Student: The binder covers a patch of mostly β-strands, edged by loops and helical residues, on an inositol monophosphatase family protein from Oceanobacillus.

The target sequence is MGNRSNFDGTTNYVHVLPGYTISVALYCKGEAAYGIIYDLVAKELFVAERGKGAKLNGEAMCVSEHRYLSESLVSTGLPADNTSARYHGLEDYVKITPVTRDIRILGSADLQYAYVAAGRLDAVWIWGVNIWDIAGGRLIVEEAGGSVYQLDGSEVRFEFPHFTCTNGKIDKEWKAIFTSIHGF

The starting 68-residue minibinder is MKYKYLEGEIEIETPDATILGKIELMVKSKEEMKKIIKEGEEVLIKENPEIKDELELIFSRFFKFVEE

Modelled complex:
């Protein structure tokens, strides 16, 4: 078994699991103006324009109403090609599992962010995300009433590429668990 | 069964905006890739006509990935 570099999409390809997404982000004067994620398999179009809310296939959508981790469905990714991010994700997985409803790994960072905005997930956390993985999803989550921040609880900065998206209602407990695991 | 995989990440700078795009497809043929990208472009432009020019720019780059 050779060393295989597997991103979420590449892993799905090797095992013939479909994953079809297009995402677009438009920035004007350094601020996000549009975020778009299109799931070509499900035919689901997630769109946000700054100040105008978020929509799924033209219908207004918003984040979930869950207020406690114990009711929350959360998701993550465990990148095979980034040992540090993978180990942090595994540490989190062990500690987060018993305090949430359940954990999913859907194989696409974009779709996981879109699912938070649609109220299907209550949070997503991923270590080692690149700018293209979050650019479209950030505005969509924020316009749906959610929150986006660094895993250390600070504001988003791309030179520290470890992000979480939430429904904006579980953040006290959510930040506390990352502080407990990593000493933030 | 054999599939073709396309992944592309793009940044385009225009005088008014920065456009970031990502595409990830797994389909059975290059012709199916072209079809899906075209359908995606049509859907996105229909639902977001105010940024049609920006969408046409980013999709022209997505099409180049299929040709390469």
């Amino acid at each position: 078994m050779g060393n295989r570099s597997n991103f979420d999409g590449t892993t799905n390809y090797v095992h013939v699991l479909p994953g079809y997404t297009i995402s677009v982000a438009l920035y004007c004067k350094g601020e996000a103006a549009y975020g778009i994620i299109y799931d070509l398999v499900a035919k689901e179009l997630f769109v946000a324009e700054r100040g105008k809310g978020a929509k799924l296939n033209g219908e207004a959508m918003c984040v979930s109403e869950h207020r406690y981790l114990s009711e929350s469905l959360v998701s993550t990714g465990l990148p095979a090609d980034n040992t540090s991010a993978r180990y942090h994700g595994l540490e989190d997985y062990v500690k987060i599992t018993p305090v949430t409803r359940d954990i999913r790994i859907l194989g696409s960072a974009d779709l996981q962010y879109a699912y938070v905005a649609a109220g299907r997930l209550d949070a997503v956390w991923i270590w080692g995300v690149n700018i293209w993985d979050i650019a479209g999803g950030r505005l969509i989550v924020e316009e749906a009433g959610g929150s986006v921040y660094q895993l250390d609880g600070s504001e988003v900065r791309f030179e520290f590429p470890h992000f979480t998206c939430t429904n904006g209602k579980i953040d006290k407990e959510w930040k506390a668990i990352f502080t407990s695991i990593h000493g933030f | 069964m054999k599939y073709k995989y396309l992944e592309g990440e793009i940044e385009i700078e225009t005088p008014d905006a920065t456009i970031l795009g990502k595409i990830e497809l797994m389909v059975k043929s290059k012709e199916e890739m072209k079809k899906i990208i075209k359908e995606g472009e049509e859907v996105l432009i229909k639902e977001n006509p105010e940024i049609k020019d920006e969408l046409e720019l980013i999709f022209s780059r997505f099409f180049k990935f299929v040709e390469e």

How do they fit together?

Tutor: All structures and outcomes here are computed predictions, not laboratory measurements. The binder's second strand pairs with target T21, S23, A25 and Y27 through backbone hydrogen bonds. Its two helices cover nonpolar target side chains such as I22, V24 and L45, while its first strand reaches target W132.

Student: With that design as the baseline, what does E11V+E47V do?

Tutor: Predicted binding is sharply reduced. In the baseline, binder E11 grazes target W132, and E47, on the first helix, rests against target L45. The variant cannot be placed reliably on the target, so there are no new contacts to explain the loss.

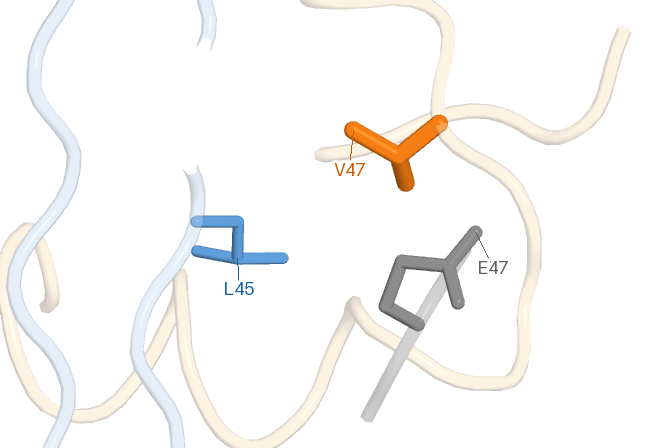
E47V is overlaid on the baseline pose near target L45, with the old side chain gray, the new one orange and the target blue. Throughout, dashed lines are the polar contacts of just the one model drawn; the text follows the consensus of the predictions, so the two can differ.

Student: What about N48E+E50L?

Tutor: The variant scores level with the baseline. Both positions lie in the loop between the binder's helices. E48 settles against target Y34 and V47, which N48 only brushes, and L50 removes a negative charge near target E49. These plausible gains bring no net benefit.

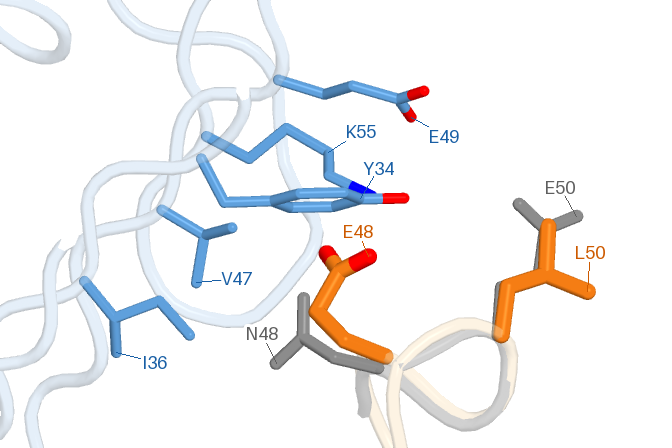
N48E and E50L appear with target Y34, I36, V47, E49 and K55.

Student: And A17T+F59L?

Tutor: The pair is predicted to destabilize the complex severely. Binder T17, on the pairing strand, still meets target L26, and L59, on the second helix, still meets target I22. However, binder L44 loses target I36 and binder F62 loses target I22. Replacing a ring with leucine may loosen the surrounding packing, though the threonine could also be responsible.

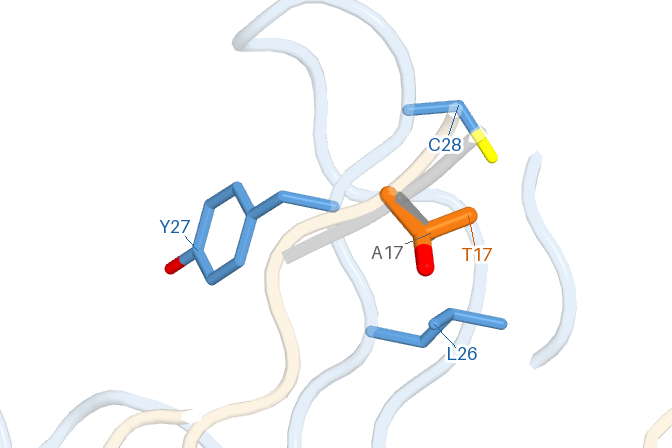
A17T is shown beside target L26, Y27 and C28.

Student: How does K4E+Y5G+E39R fare?

Tutor: Predicted binding is essentially unchanged. On the binder's first strand, position 4 has no lasting contact either way, and position 5 trades a glancing touch on target T10 for one on Y13. Binder R39 gives up a faint contact with target K43. These side chains seem peripheral in this baseline.

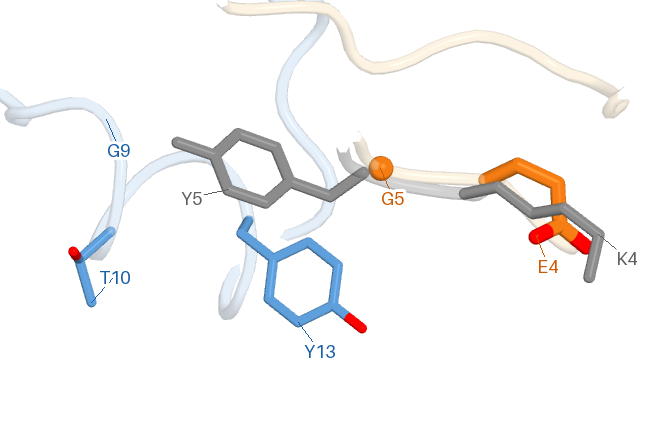
Y5G and K4E are drawn with target G9, T10 and Y13.

Student: What happens with E9G+G21Y+M26Y?

Tutor: It scores far below the baseline. Binder G9 loses the glutamate's hydrogen bond to target N130 and most of its contact with W132. On the pairing strand, Y21 reaches target V24, and Y26 reaches target G9, T10 and Y13. Meanwhile, binder L20, K22 and L55 lose their packing with target I131, W132 and V24, respectively. The added rings may disturb the fit, but no single mutation can be blamed.

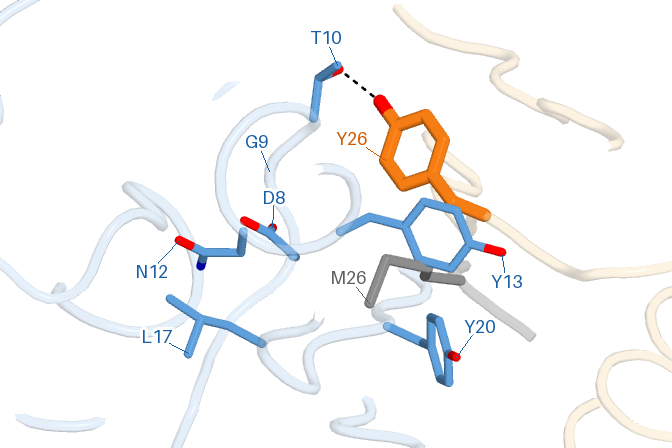
M26Y is shown among target D8, G9, T10, N12, Y13, L17 and Y20.

Student: What is the prediction for I36N+F59S?

Tutor: Binding is predicted to be reduced. Binder I36, on the first helix, lies against target Y20 and L40, whereas asparagine only skims I22 and L40. Binder S59 no longer reaches target I22. Small polar side chains probably leave this nonpolar surface poorly covered.

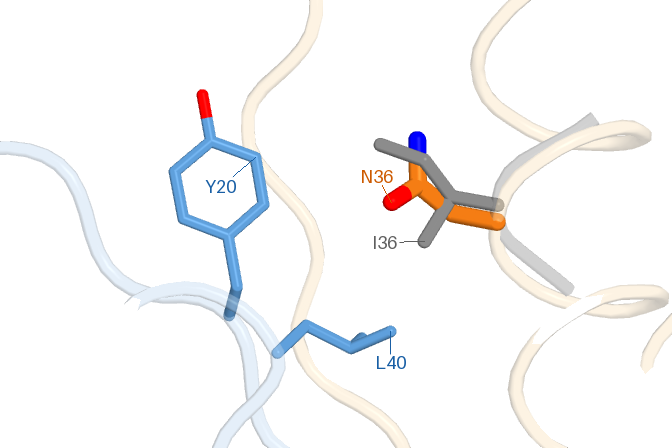
I36N appears next to target Y20 and L40.

Student: And Y3R+E11Q+F59Y?

Tutor: This one scores about the same as the baseline. Binder position 3 stays clear of the target, and Q11 grazes target W132 as glutamate does. Y59 keeps the contact with target I22, suggesting that this position accepts a hydroxyl when the aromatic ring remains.

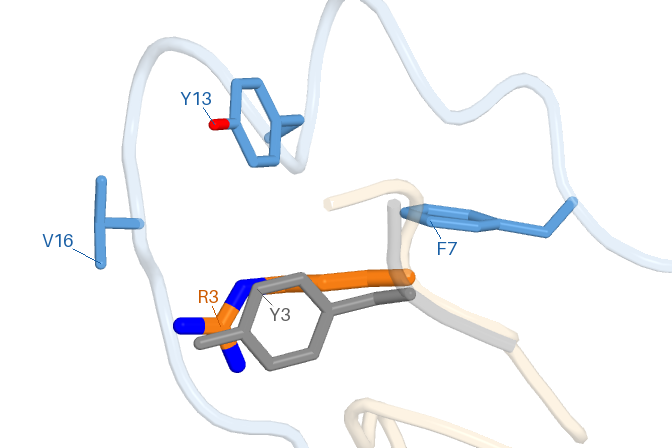
Y3R is drawn with target F7, Y13 and V16.

Student: Does E39Q+V43I make a difference?

Tutor: Predicted binding hardly moves. On the binder's first helix, Q39 drops the faint contact with target K43, and I43 leans on target Y38 just as valine does. There appears to be room for the extra carbon, but no reward for it.

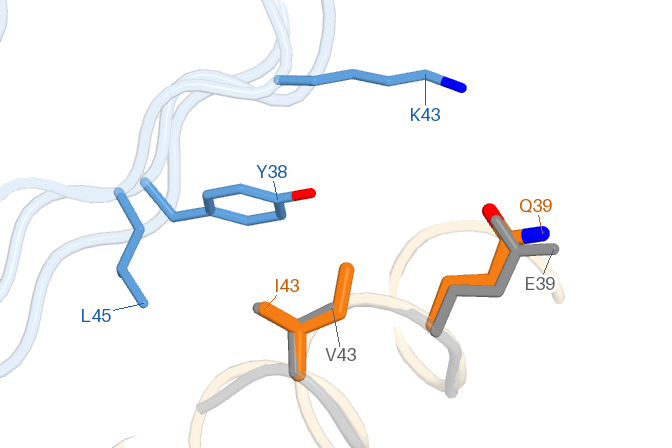
V43I and E39Q are shown with target Y38, K43 and L45.

Student: What about Y5R+L44F?

Tutor: Predicted binding is improved, and this variant becomes the baseline. Binder L44, on the first helix, touches target I36, Y38 and L45. Phenylalanine keeps those and extends to target I22 and V24. Binder V43 also gains target L45 and binder N48 gains target I36, although binder L55 loses target V24. R5 makes no lasting contact, so the broad ring filling a hydrophobic patch is the likelier cause, though it is not tested alone.

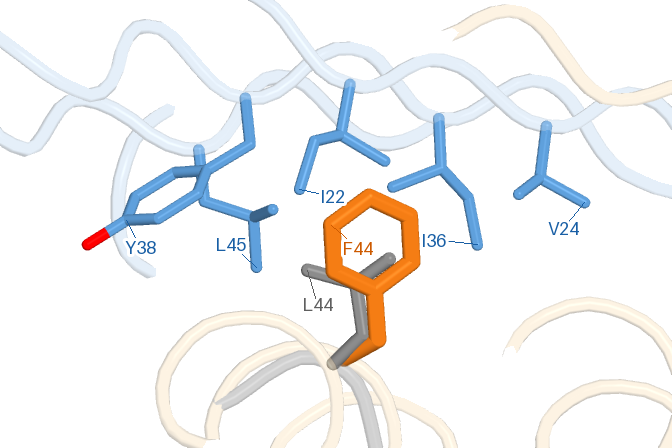
L44F is shown among target I22, V24, I36, Y38 and L45.

Student: How does I23V+E24D compare with that?

Tutor: It scores on a par with the new baseline. Binder V23 has only light contact with target I22, where isoleucine sits snugly. Binder D24 keeps the hydrogen bond to target T21, which joins the backbones and so need not depend on side-chain length.

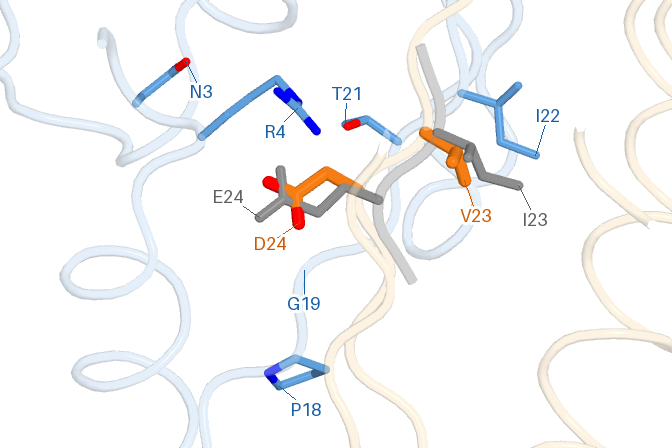
E24D and I23V appear with target N3, R4, P18, G19, T21 and I22.

Student: And M1S+I10A+K28R?

Tutor: These mutations are predicted to stabilize the complex, and all are carried forward. Binder positions 1 and 28 sit in loops without lasting target contact, and position 10 only grazes target W132 with either side chain. Binder E9 even loses its hydrogen bond to target N130. The contacts do not explain the gain.

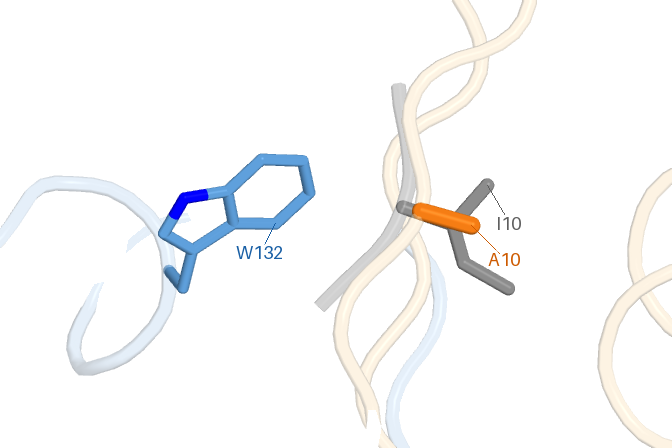
I10A is shown beside target W132.

Student: What does E24D+K64D do?

Tutor: It leaves predicted binding about where it is. Binder D24 pairs with the backbone of target Y20 as well as T21. Position 64, on the binder's second helix, stays off the target, which may be why reversing its charge is tolerated.

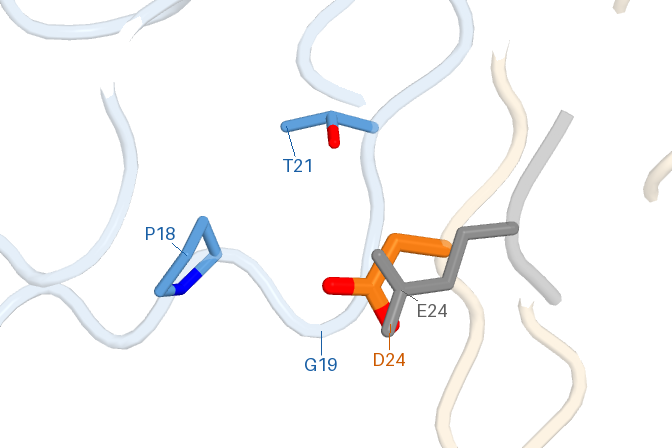
E24D is drawn with target P18, G19 and T21.

Student: And E50D+F59V?

Tutor: The variant falls far below the baseline. Binder D50 gains a hydrogen bond to target Y34 but sits near the like charge of target E49. Binder V59 loses target I22, and binder N48 loses target I36, although binder L55 regains target V24. Both charge repulsion and the missing ring could contribute, and valine also suits a helix poorly.

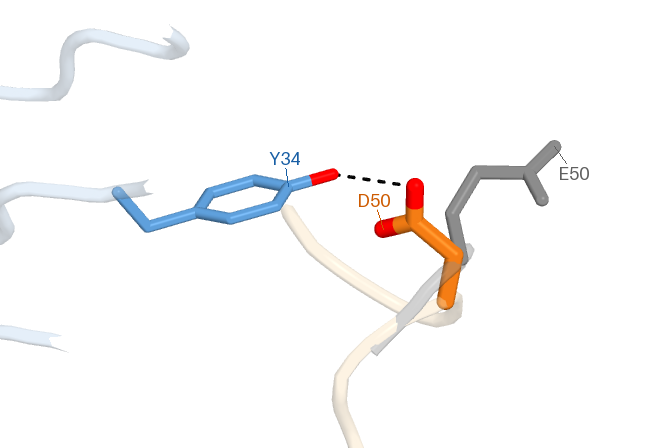
E50D appears next to target Y34.

Student: How about E9D+I36K?

Tutor: It scores above the baseline and replaces it. Binder D9 still rests on target W132. Binder K36 keeps the contact with target L40, probably through its long hydrocarbon stem, despite the nearby positive charge of target K43. Strand pairing also extends, with new backbone bonds from binder E24 to target Y20 and from binder M26 to target G19. That may account for the gain, but which mutation brings it about is unclear.

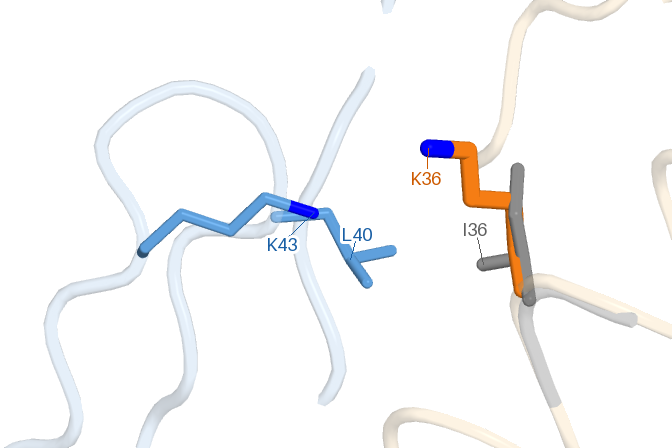
I36K is shown with target L40 and K43.

Student: What comes of I19M+K36Y+E39K?

Tutor: Predicted binding is greatly reduced, and no dependable pose emerges. In this baseline, binder I19 touches target L26 and K36 touches target L40. Binder E39 now lies against target Y38 and L40, hydrogen-bonds to Y38 and forms a salt bridge with target K43. Lysine could turn that attraction into repulsion. Arginine and glutamine are tolerated at 39 in the starting design, but there the salt bridge is absent. The other mutations may matter too.

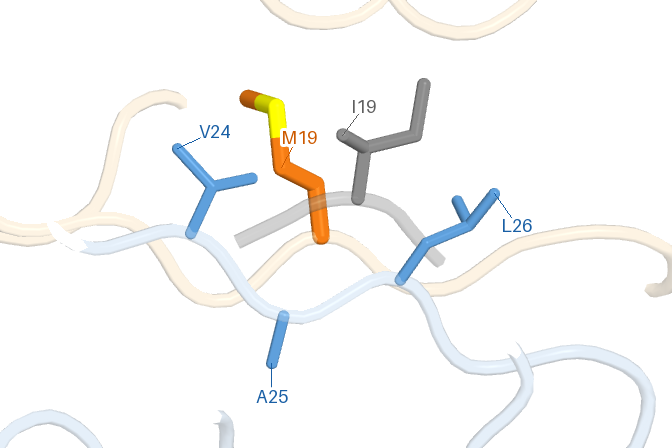
I19M is drawn beside target V24, A25 and L26.

Student: And A17R+F44E?

Tutor: The complex is predicted to be strongly destabilized, again with no trustworthy pose. Binder A17 sits against target L26, where arginine may be too bulky. F44E would put a charge into the hydrophobic patch around target I22, V24 and I36, which is usually costly. Either could explain the loss.

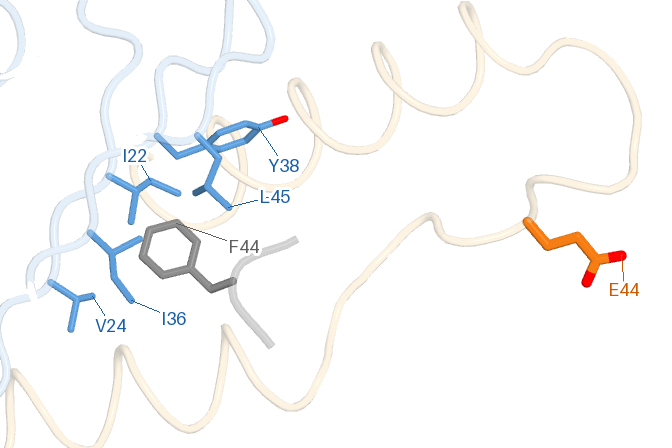
F44E is overlaid on the baseline pose among target I22, V24, I36, Y38 and L45.

Student: What about E24D+E47N?

Tutor: It scores far below the baseline. The binder shifts, N47 loses target L45, and binder E39 no longer packs against target Y38. Binder D24 keeps its backbone bond to target T21 but leaves G19 and Y20, bonding to the backbone of target G9 and approaching the like charge of D8. Since E24D is tolerated in earlier baselines, suspicion falls on E47N, whose shorter side chain may not reach L45. Still, the extended strand pairing could make position 24 more sensitive.

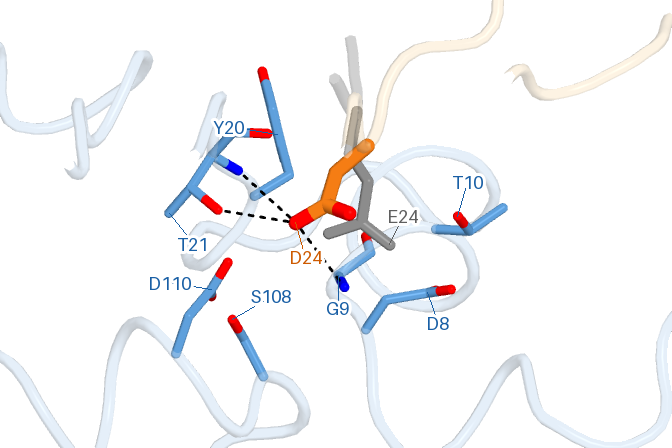
E24D is shown with target D8, G9, T10, Y20, T21, S108 and D110.

Student: And N48W+F59M+F62M?

Tutor: Predicted binding is reduced by a wide margin. Binder W48 spreads beyond target I36 to Y34, G35, V47, A48 and E49. Binder M59 still touches target I22, but M62 only brushes it. Flexible methionines may replace the rings poorly, or tryptophan may strain the loop. A wider footprint does not guarantee better predicted binding.

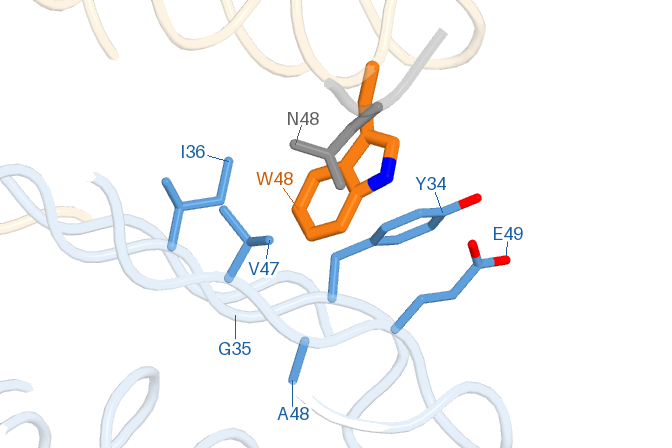
N48W appears among target Y34, G35, I36, V47, A48 and E49.

Student: Which design is best overall?

Tutor: The one carrying M1S+Y5R+E9D+I10A+K28R+I36K+L44F. It scores far above the start, and its interface is predicted with confidence.

Its sequence is SKYKRLEGDAEIETPDATILGKIELMVRSKEEMKKKIKEGEEVFIKENPEIKDELELIFSRFFKFVEE

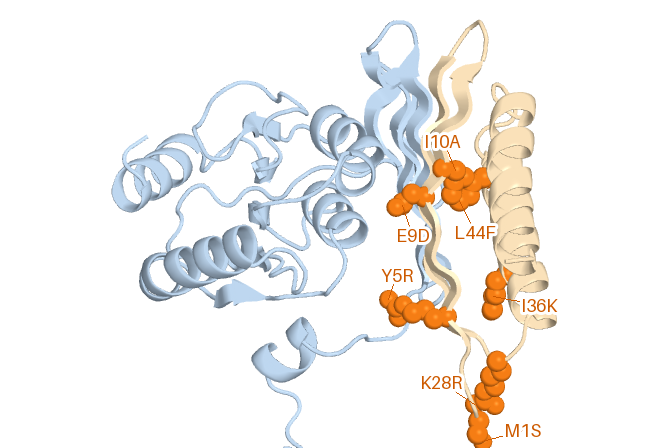
The whole final complex shows the target in pale blue, the binder in pale orange and the side chains that differ from the start as orange spheres.

Student: So what does this target want from a binder?

Tutor: The predictions favor a strand, binder positions 18 to 26, paired with the target's backbone from G19 to Y27, and hydrophobic packing alongside it. They favor phenylalanine at binder 44, over target I22, V24, I36, Y38 and L45, and aromatic rings at 59 and 62, against target I22. Every variant without a ring at 59 scores lower, though each carries other mutations.

Around that core, the best design covers target L26 with a small A17 and nonpolar I19, and target W132 with D9, E11 and L20. Long side chains at binder 36 and 47 lie against target L40 and L45. Binder K22 and E39 form salt bridges with target D133 and K43.

With the caution that mutations always come in groups, the predictions argue against a charge at binder 44, shortening 47, reversing the charge at 39 once its salt bridge forms, and adding bulk at 17, 21 or 48 merely to touch more of the target.